Designing a nanobody against a Fic/DOC family protein

A largely helical surface that mixes aromatic and aliphatic side chains with charges of both signs poses a chemical problem: a binder has to cover the greasy parts without leaving the polar groups between them unpaired. The target here, a Fic/DOC family protein from Corynebacterium cystitidis, presents such a surface.

Target sequence: MIVGDGWTHYYYPGTRLLKNKLGLRDPDELSRAEVALSAVRAATYRDKYRPTSFTFETMAHMHRWLFQDIYDWAGQVRTGPRTGVVVKEHDGKPQAYLPWSRLYTAVDYQFGMLADEHFLQHLGREELVGRLAFHWAEINLIHPFREGNRRTQLLFFSELLDRAGYELHLERLRFGNPEREEFIAARFEAMRTAESSRLESLLARLISAEDWE

Starting nanobody: QVQLVESGGGSVQAGGSLRLSCAASGTRYRIPAMGWFRQAPGKEREGVAALIHPLGLTYYADSVKGRFTVSLDNAKNTVYLQMNSLKPEDTALYYCAAGQSLLLNGLLEKLYAYWGQGTQVTVSA

Computed backbone of the complex, before any changes:
Amino acid sequence: MIVGDGWTHYYYPGTRLLKNKLGLRDPDELSRAEVALSAVRAATYRDKYRPTSFTFETMAHMHRWLFQDIYDWAGQVRTGPRTGVVVKEHDGKPQAYLPWSRLYTAVDYQFGMLADEHFLQHLGREELVGRLAFHWAEINLIHPFREGNRRTQLLFFSELLDRAGYELHLERLRFGNPEREEFIAARFEAMRTAESSRLESLLARLISAEDWE
Amino acid sequence: QVQLVESGGGSVQAGGSLRLSCAASGTRYRIPAMGWFRQAPGKEREGVAALIHPLGLTYYADSVKGRFTVSLDNAKNTVYLQMNSLKPEDTALYYCAAGQSLLLNGLLEKLYAYWGQGTQVTVSA
């Protein structure tokens, strides 16, 4: 049982630095190592795995795969904060994620909905993009992991799209590209307002049919 | 697609009660959010009461807290608004609404993609 707020235990005592398997105590060193190691894991996921279902267990496995070299909590749902909420700021506006107390029920419900929709397989392109934007925005709101939610979402939906016959052009979302910032903004807008049309439009531009017939 | 059919509106004297019903049908998707909105003459539409049933969350406008109760009958796929201690200020066209989002502000109109035609509630002094 985790005592207290379920959140402070993630940090080295007296700091805001995440405990890590590398023993790193400098935030810039941790950030660089995290980016480099998770990128290698993302690039090699398909060498070992070809998922046929896109459940929360699938997403948690992807999180573990991406972050197992870095964090002991890789693949685990966040344990807090047990009071209050995670807040991130975008364009000077704070945005709250789902409180921990609702987390397990929301995960079960949202991934159940995705399963009811057959993991978006065999949809026409227009319907696919709309449902993709909806599910992505809701899963982003849920925010089930302590860190690495965006990179895990990118892998999860890239593999889902691949099975549906589409390529998600992840190279266009690299740091420094304008579409990366647009993607971040569109997800926050959908999360803040339930309006997913901006996210839909961007996703329509980022996916293409795979050339594998 | 999703169809929402309201019933139970009408005229009542101040202090009286009414129960609104909204039956949902025709959905291909799960509908976790159900809400009641109202629009009085000359005013903007406002959220009255809502529930996000998988999360066990209910929401009420301050003006109706303690007087109105939202509830769901899963067996009938029907949401209710029990309105007690009605006041002339409650006179409005009442809409049932349904949405797919689990957002934590259930009275936000933009969460709701599906709307009923509305049922009139008139409370006389």

Residues are numbered sequentially along each chain, not by an antibody scheme. All structures and outcomes are computed estimates of the interface, untested by experiment. In each round a script mutates the incumbent, the best binder so far.

How does L103N compare with the starting design? It probably outperforms it. Binder Leu103, in CDR3, rests against target Leu141 and Ala194, whereas asparagine hydrogen-bonds to the backbone of target Met191. Binder Ser101 and Leu111 gain contacts nearby, although Gln100 loses its hydrogen bond to target Arg131. As the only mutation, L103N earns the credit, plausibly because an amide can satisfy a backbone group that leucine cannot. This design becomes the incumbent.

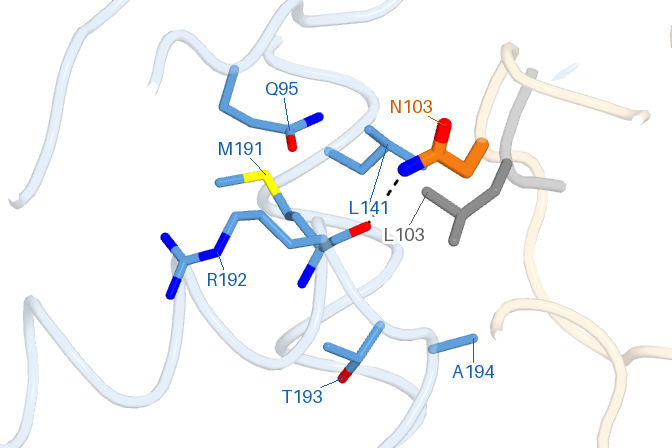
L103N beside target Leu141, Met191 and Ala194, with the old side chain gray, the new one orange and target residues blue. Dashes in these pictures mark polar contacts in a single prediction; some don't hold up in repeat predictions, and the text doesn't count them.

Does the Y29Q, L55E, L111W variant gain or lose affinity? It is predicted to lose a great deal. The pose shifts, and binder residue 29 leaves target Glu117, Glu127 and Arg131 for Tyr109 and Gly112. Binder Glu55 still meets target Arg102, but without leucine's backbone hydrogen bond or its contact with Thr105 and Ala106. Binder Trp111 keeps the same partners as before. The blame cannot be divided, and the incumbent stays.

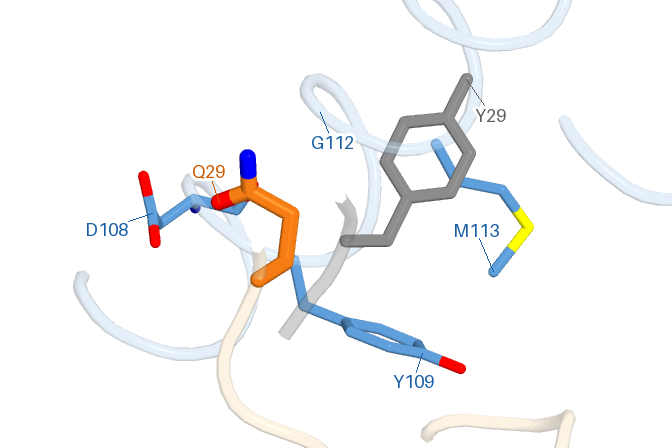
Y29Q near target Tyr109 and Gly112, with the old binder laid onto the new pose.

What is the binding outcome of P32G, P54V and L57M? Improved binding is predicted. Binder Pro32 leans on target Tyr109, while glycine makes a backbone hydrogen bond to it, as binder Gln100 now does too. Binder Val54 keeps contact with that tyrosine, and Met57 only grazes target Arg102. Removing proline frees a backbone NH and relaxes the loop, which may explain the gain, though no mutation is isolated. All three are carried forward.

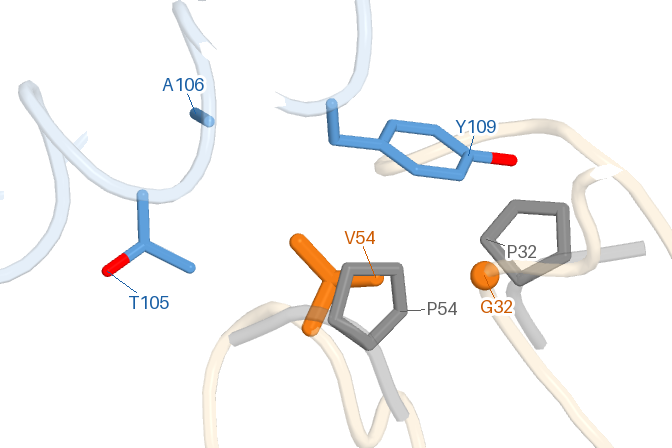
P54V and P32G beside target Thr105, Ala106 and Tyr109.

What is the verdict on G56I, S101E and K110R? The prediction is strongly detrimental. Binder Ser101 hydrogen-bonds to target Glu138, and glutamate replaces that bond with a nearby like charge. Binder Gln100 also loses the hydrogen bond to target Arg131 that it has in the incumbent. Binder Arg110 preserves the salt bridge to target Glu195 and Ile56 hardly engages, so repulsion is the likeliest cause. None is kept.

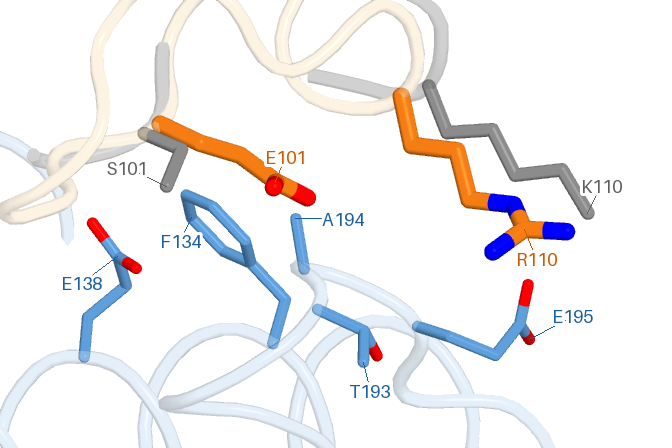
K110R and S101E with target Phe134, Glu138 and Glu195.

What happens to binding with R30I, L55D and N103W? It is expected to get much weaker. The complex cannot be modelled reliably, so the new contacts are unknown. The mutations remove the binder side chains that pair with target Asp116, cover Leu98 and Ala106, and bond to the Met191 backbone. Disturbing all three loops may simply be too much, and the incumbent stands.

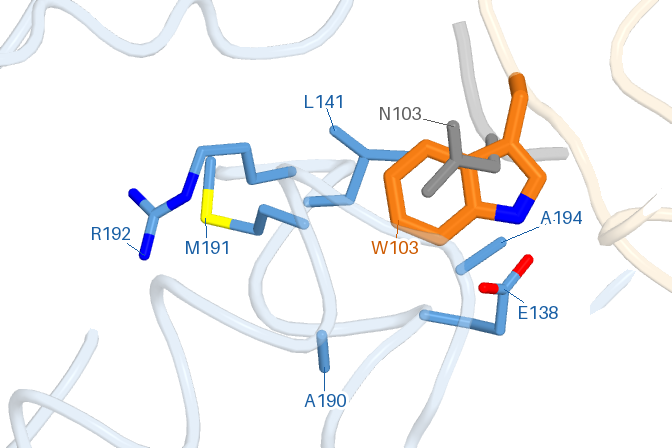
N103W among target Glu138, Leu141 and Met191.

How does L111S compare with the incumbent? It probably matches it. Binder Leu111 lies against target Ala194, which serine scarcely reaches, but binder Asn103 picks up contact there. The salt bridge from binder Lys110 to target Glu195 also disappears at no evident cost, suggesting that neither it nor the leucine is essential. The incumbent keeps Leu111.

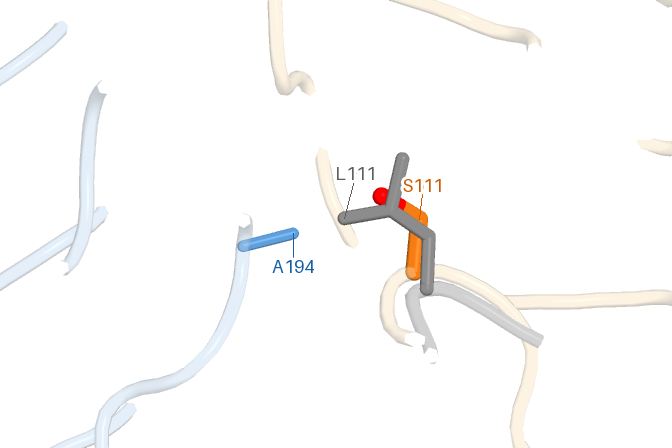
L111S next to target Ala194.

Does the G32P, G106P, L111A variant gain or lose affinity? It is predicted to lose affinity. With proline back at binder position 32, both that residue and Gln100 lose their backbone hydrogen bonds to target Tyr109. Binder residue 106 stays off the target, and Ala111 draws back from target Ala194. Since serine is tolerated at 111, suspicion falls on the prolines, especially Pro32. The mutations are dropped.

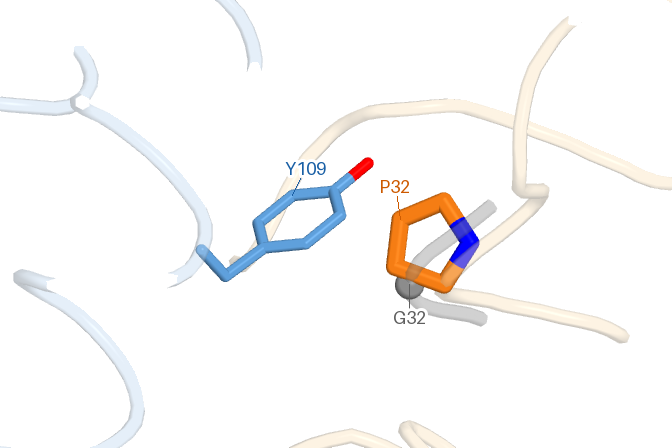
G32P next to target Tyr109.

What is the binding outcome of G56W, L102Y and L111I? Modelled binding is impaired. Binder Tyr102 gives up leucine's contact with target Ala106 but reaches Gln110 and Leu141 and adds a hydrogen bond to the Glu138 backbone. Binder Trp56 settles against target Arg102, while Ile111 only brushes target Ala194. The contacts, mostly gains, do not explain the result. The incumbent remains.

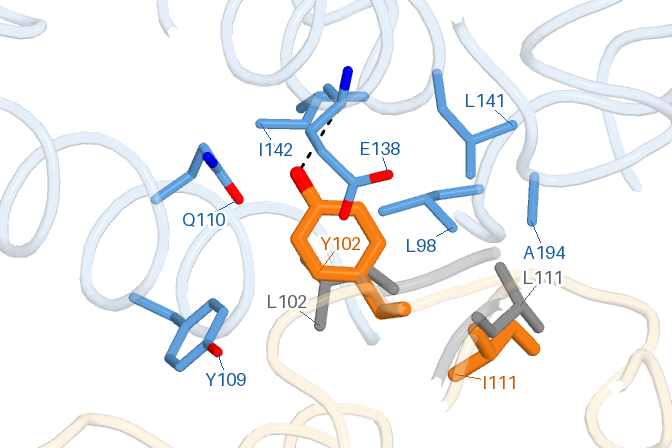
L102Y and L111I with target Tyr109, Gln110, Glu138, Leu141 and Ala194.

What is the verdict on R30N, Q100D and S101H? They are computed to be detrimental. Binder Arg30 lies along target Tyr109, Gly112 and Met113 and pairs with Asp116, whereas the shorter asparagine makes no lasting contact. Binder Asp100 loses glutamine's hydrogen bond to target Arg131, while His101 still bonds to target Glu138. Lost reach seems the likely problem, even though binder Tyr29 moves onto the vacated patch. Nothing is carried forward.

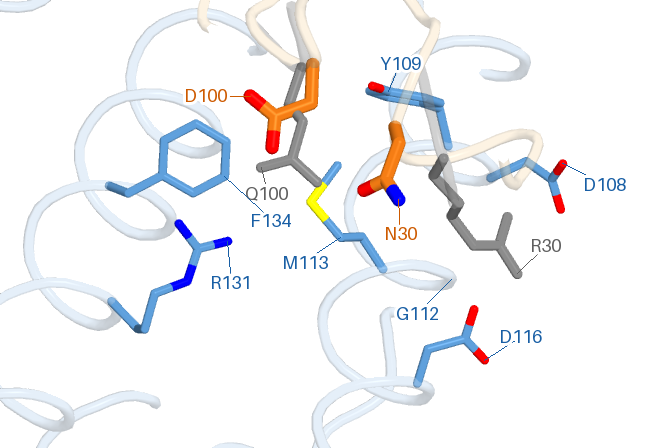
Q100D and R30N with target Tyr109, Met113, Asp116 and Arg131.

What happens to binding with G99N, L102E and K110S? It is predicted to weaken sharply, and no trustworthy arrangement of the complex emerges. In the incumbent, binder Gly99 has no stable partner, Leu102 sits on target Ala106 and Tyr109, and binder Lys110 pairs with target Glu195. A carboxylate in leucine's nonpolar seat, close to target Glu138, is a plausible cause. The variant is set aside.

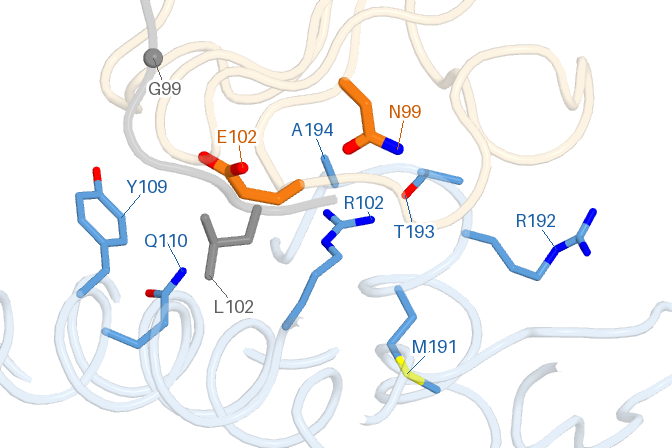
L102E and G99N with target Arg102, Tyr109 and Gln110.

How do L55Y, G56K and K110F fare against the incumbent? They probably underperform it by a wide margin. Binder Tyr55 still touches target Arg102, but loses the backbone hydrogen bond and leucine's contact with Leu98 and Ala106. Binder Lys56 finds no partner, and Phe110 cannot form a salt bridge with target Glu195. Because that bridge seemed dispensable earlier, a poor fit in CDR2 may matter more. The incumbent holds.

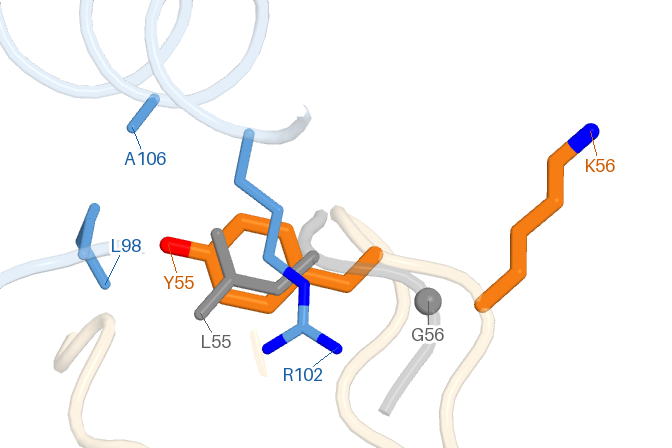
L55Y and G56K beside target Leu98, Arg102 and Ala106.

Does the L102R, N103M, L108F variant gain or lose affinity? A large loss is expected, and the binder cannot be placed with confidence. Arginine puts a charge where binder Leu102 meets target Ala106 and Tyr109, methionine lacks the amide that bonds to target Met191, and phenylalanine adds bulk by target Thr193. Any of these could contribute, and none is retained.

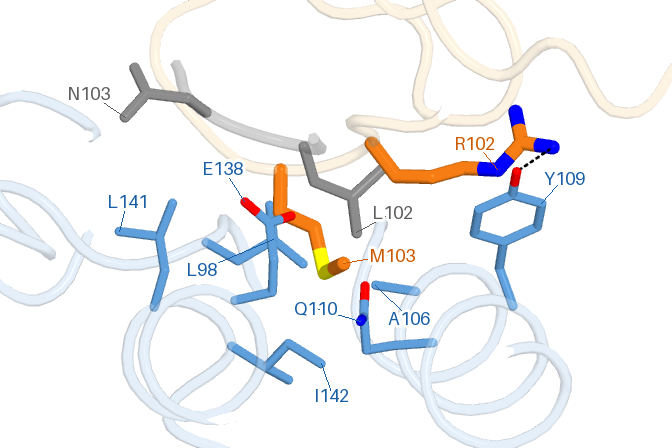
L102R and N103M among target Ala106, Tyr109, Glu138 and Leu141.

What is the binding outcome of I31P, G32I and L55F? Severely impaired binding is predicted. Binder Ile32 touches target Tyr109 without glycine's backbone hydrogen bond, and binder Pro31 remains marginal. Binder Arg30 gains a backbone bond to Tyr109 but stops lying along that target helix. Binder Phe55 loses target Leu98 and the bond to Arg102, though it reaches Thr105. The added bulk may unseat both loops, and the incumbent is unchanged.

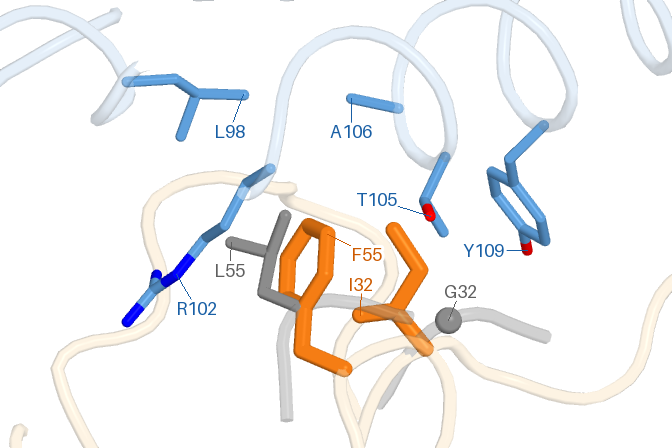
L55F and G32I with target Leu98, Arg102, Ala106 and Tyr109.

What is the verdict on R30L, K110Y and L111F? They are predicted to be highly detrimental. Binder Leu30 retains only target Tyr109, abandoning Gly112, Met113 and the salt bridge to Asp116. Binder Tyr110 trades target Glu195 for Thr193, and binder Phe111 spreads over target Arg192 to Ala194. Extra hydrophobic surface apparently does not repay the lost charge pairing. The mutations are discarded.

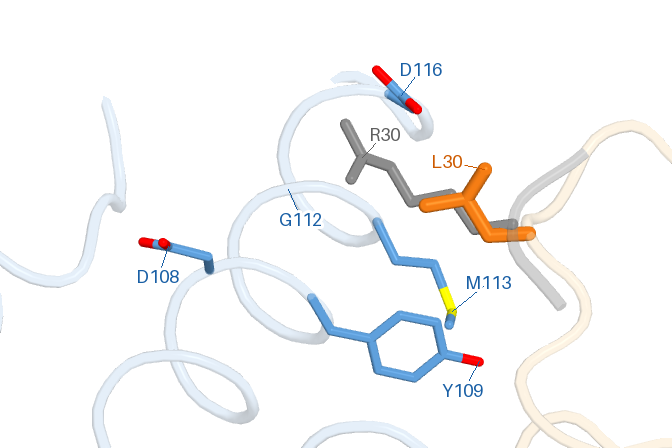
R30L beside target Tyr109, Met113 and Asp116.

What happens to binding with R28K, G32I and N103P? It is expected to get far weaker, with no dependable model of the complex. Binder Arg28 has no lasting contact in the incumbent, but Gly32 and Asn103 hydrogen-bond to target Tyr109 and Met191, respectively. Those two replacements are therefore the stronger suspects. The incumbent stays.

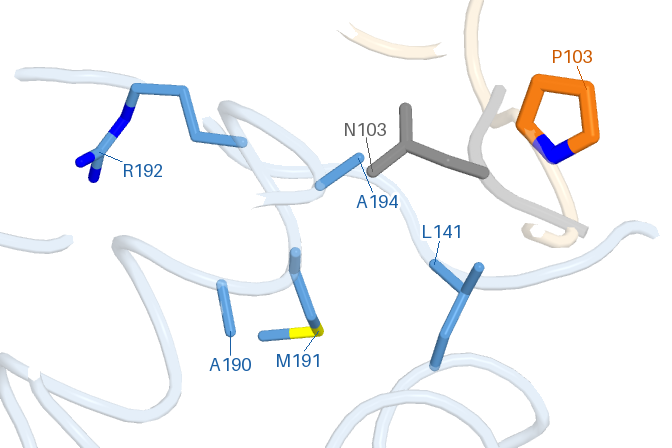
N103P near target Leu141, Met191 and Ala194.

How do Y29K, R30H and G56D compare with the incumbent? They probably outperform it. Binder Tyr29 has no stable contact by now, and lysine there takes over the salt bridge to target Asp116 from binder Arg30. Binder His30 hydrogen-bonds to the same aspartate and, through its backbone, to target Tyr109. Binder Asp56 adds a backbone hydrogen bond to target Arg102, whose charge it also complements. This richer polar network may account for the gain, and all three mutations enter the new incumbent.

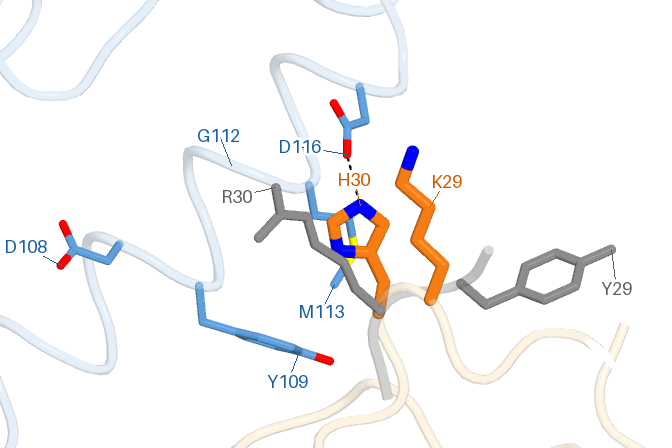
R30H and Y29K beside target Tyr109, Met113 and Asp116.

Does the H30Y, G32A, T58A variant gain or lose affinity? Neither, as predicted affinity is about the same. Binder Tyr30 keeps histidine's hydrogen bonds and adds others to the backbone of target Gly112 and Met113. Binder Ala32 preserves the backbone bond to target Tyr109, and binder residue 58 stays out of contact. The important interactions seem to survive, while the extra ones bring no net gain. The incumbent is retained.

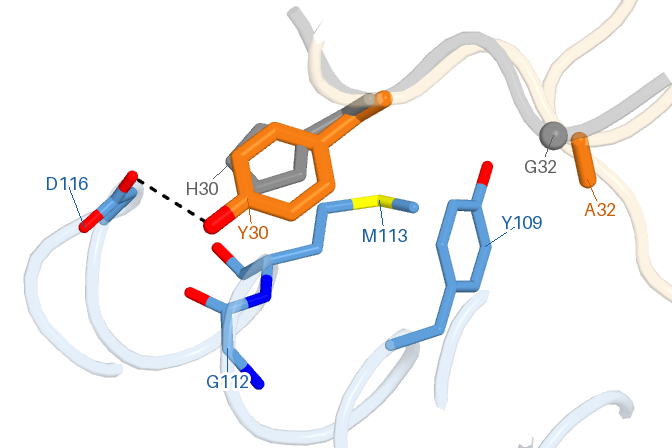
H30Y and G32A with target Tyr109, Gly112, Met113 and Asp116.

What is the binding outcome of M57W, L102V and L108Y? Computed binding is greatly impaired. Binder Val102 keeps target Tyr109 and Glu138 but falls short of Ala106. Binder Trp57 adds contact with target Pro99, binder Tyr108 stays on target Thr193, and binder Lys110 loses its salt bridge. An underfilled seat at position 102 may contribute, but these modest changes do not fully explain so large a drop. None is adopted.

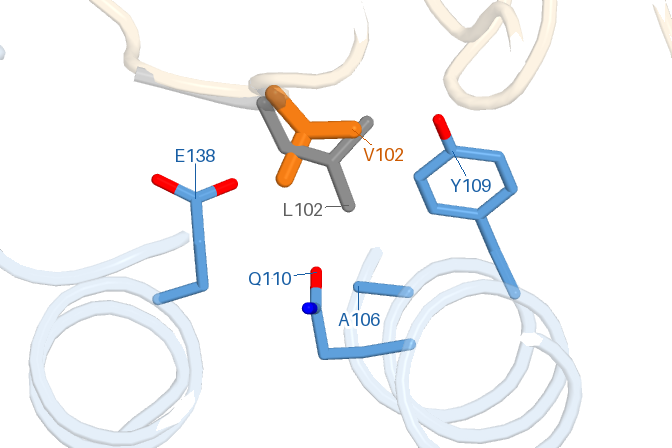
L102V among target Ala106, Tyr109, Gln110 and Glu138.

The best design overall carries Y29K, R30H, P32G, P54V, G56D, L57M and L103N. It is predicted to bind far better than the start, with a confidently modelled interface.

Final sequence: QVQLVESGGGSVQAGGSLRLSCAASGTRKHIGAMGWFRQAPGKEREGVAALIHVLDMTYYADSVKGRFTVSLDNAKNTVYLQMNSLKPEDTALYYCAAGQSLNLNGLLEKLYAYWGQGTQVTVSA

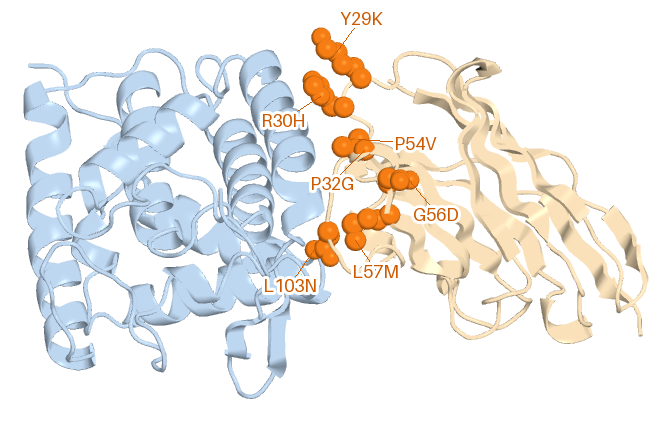
The whole final complex, with the target pale blue, the binder pale orange and side chains that differ from the start as orange spheres.

In CDR1, the predictions favor polar side chains that reach target Asp116: lysine at binder position 29, with histidine or tyrosine at 30. Position 32 does best small, as glycine or alanine, with its backbone bonded to target Tyr109. In CDR2 they favor binder Leu55 against target Leu98, Arg102 and Ala106, with binder Asp56 alongside.

In CDR3, they favor binder Gln100 reaching target Arg131, binder Ser101 bonding to target Glu138, and binder Leu102 seated on target Ala106 and Tyr109. Binder Asn103, bonded to the target's Met191 backbone, is the only gain traced to a single mutation. Lysine suits binder position 110, though its salt bridge appears expendable, and position 111 tolerates serine.

The warnings come from combined mutations and so are less certain. The predictions disfavor an acid near target Glu138, proline or isoleucine at binder position 32, a residue at 30 that cannot engage target Asp116, and charged, aromatic or shorter substitutes for the binder's leucines at 55 and 102.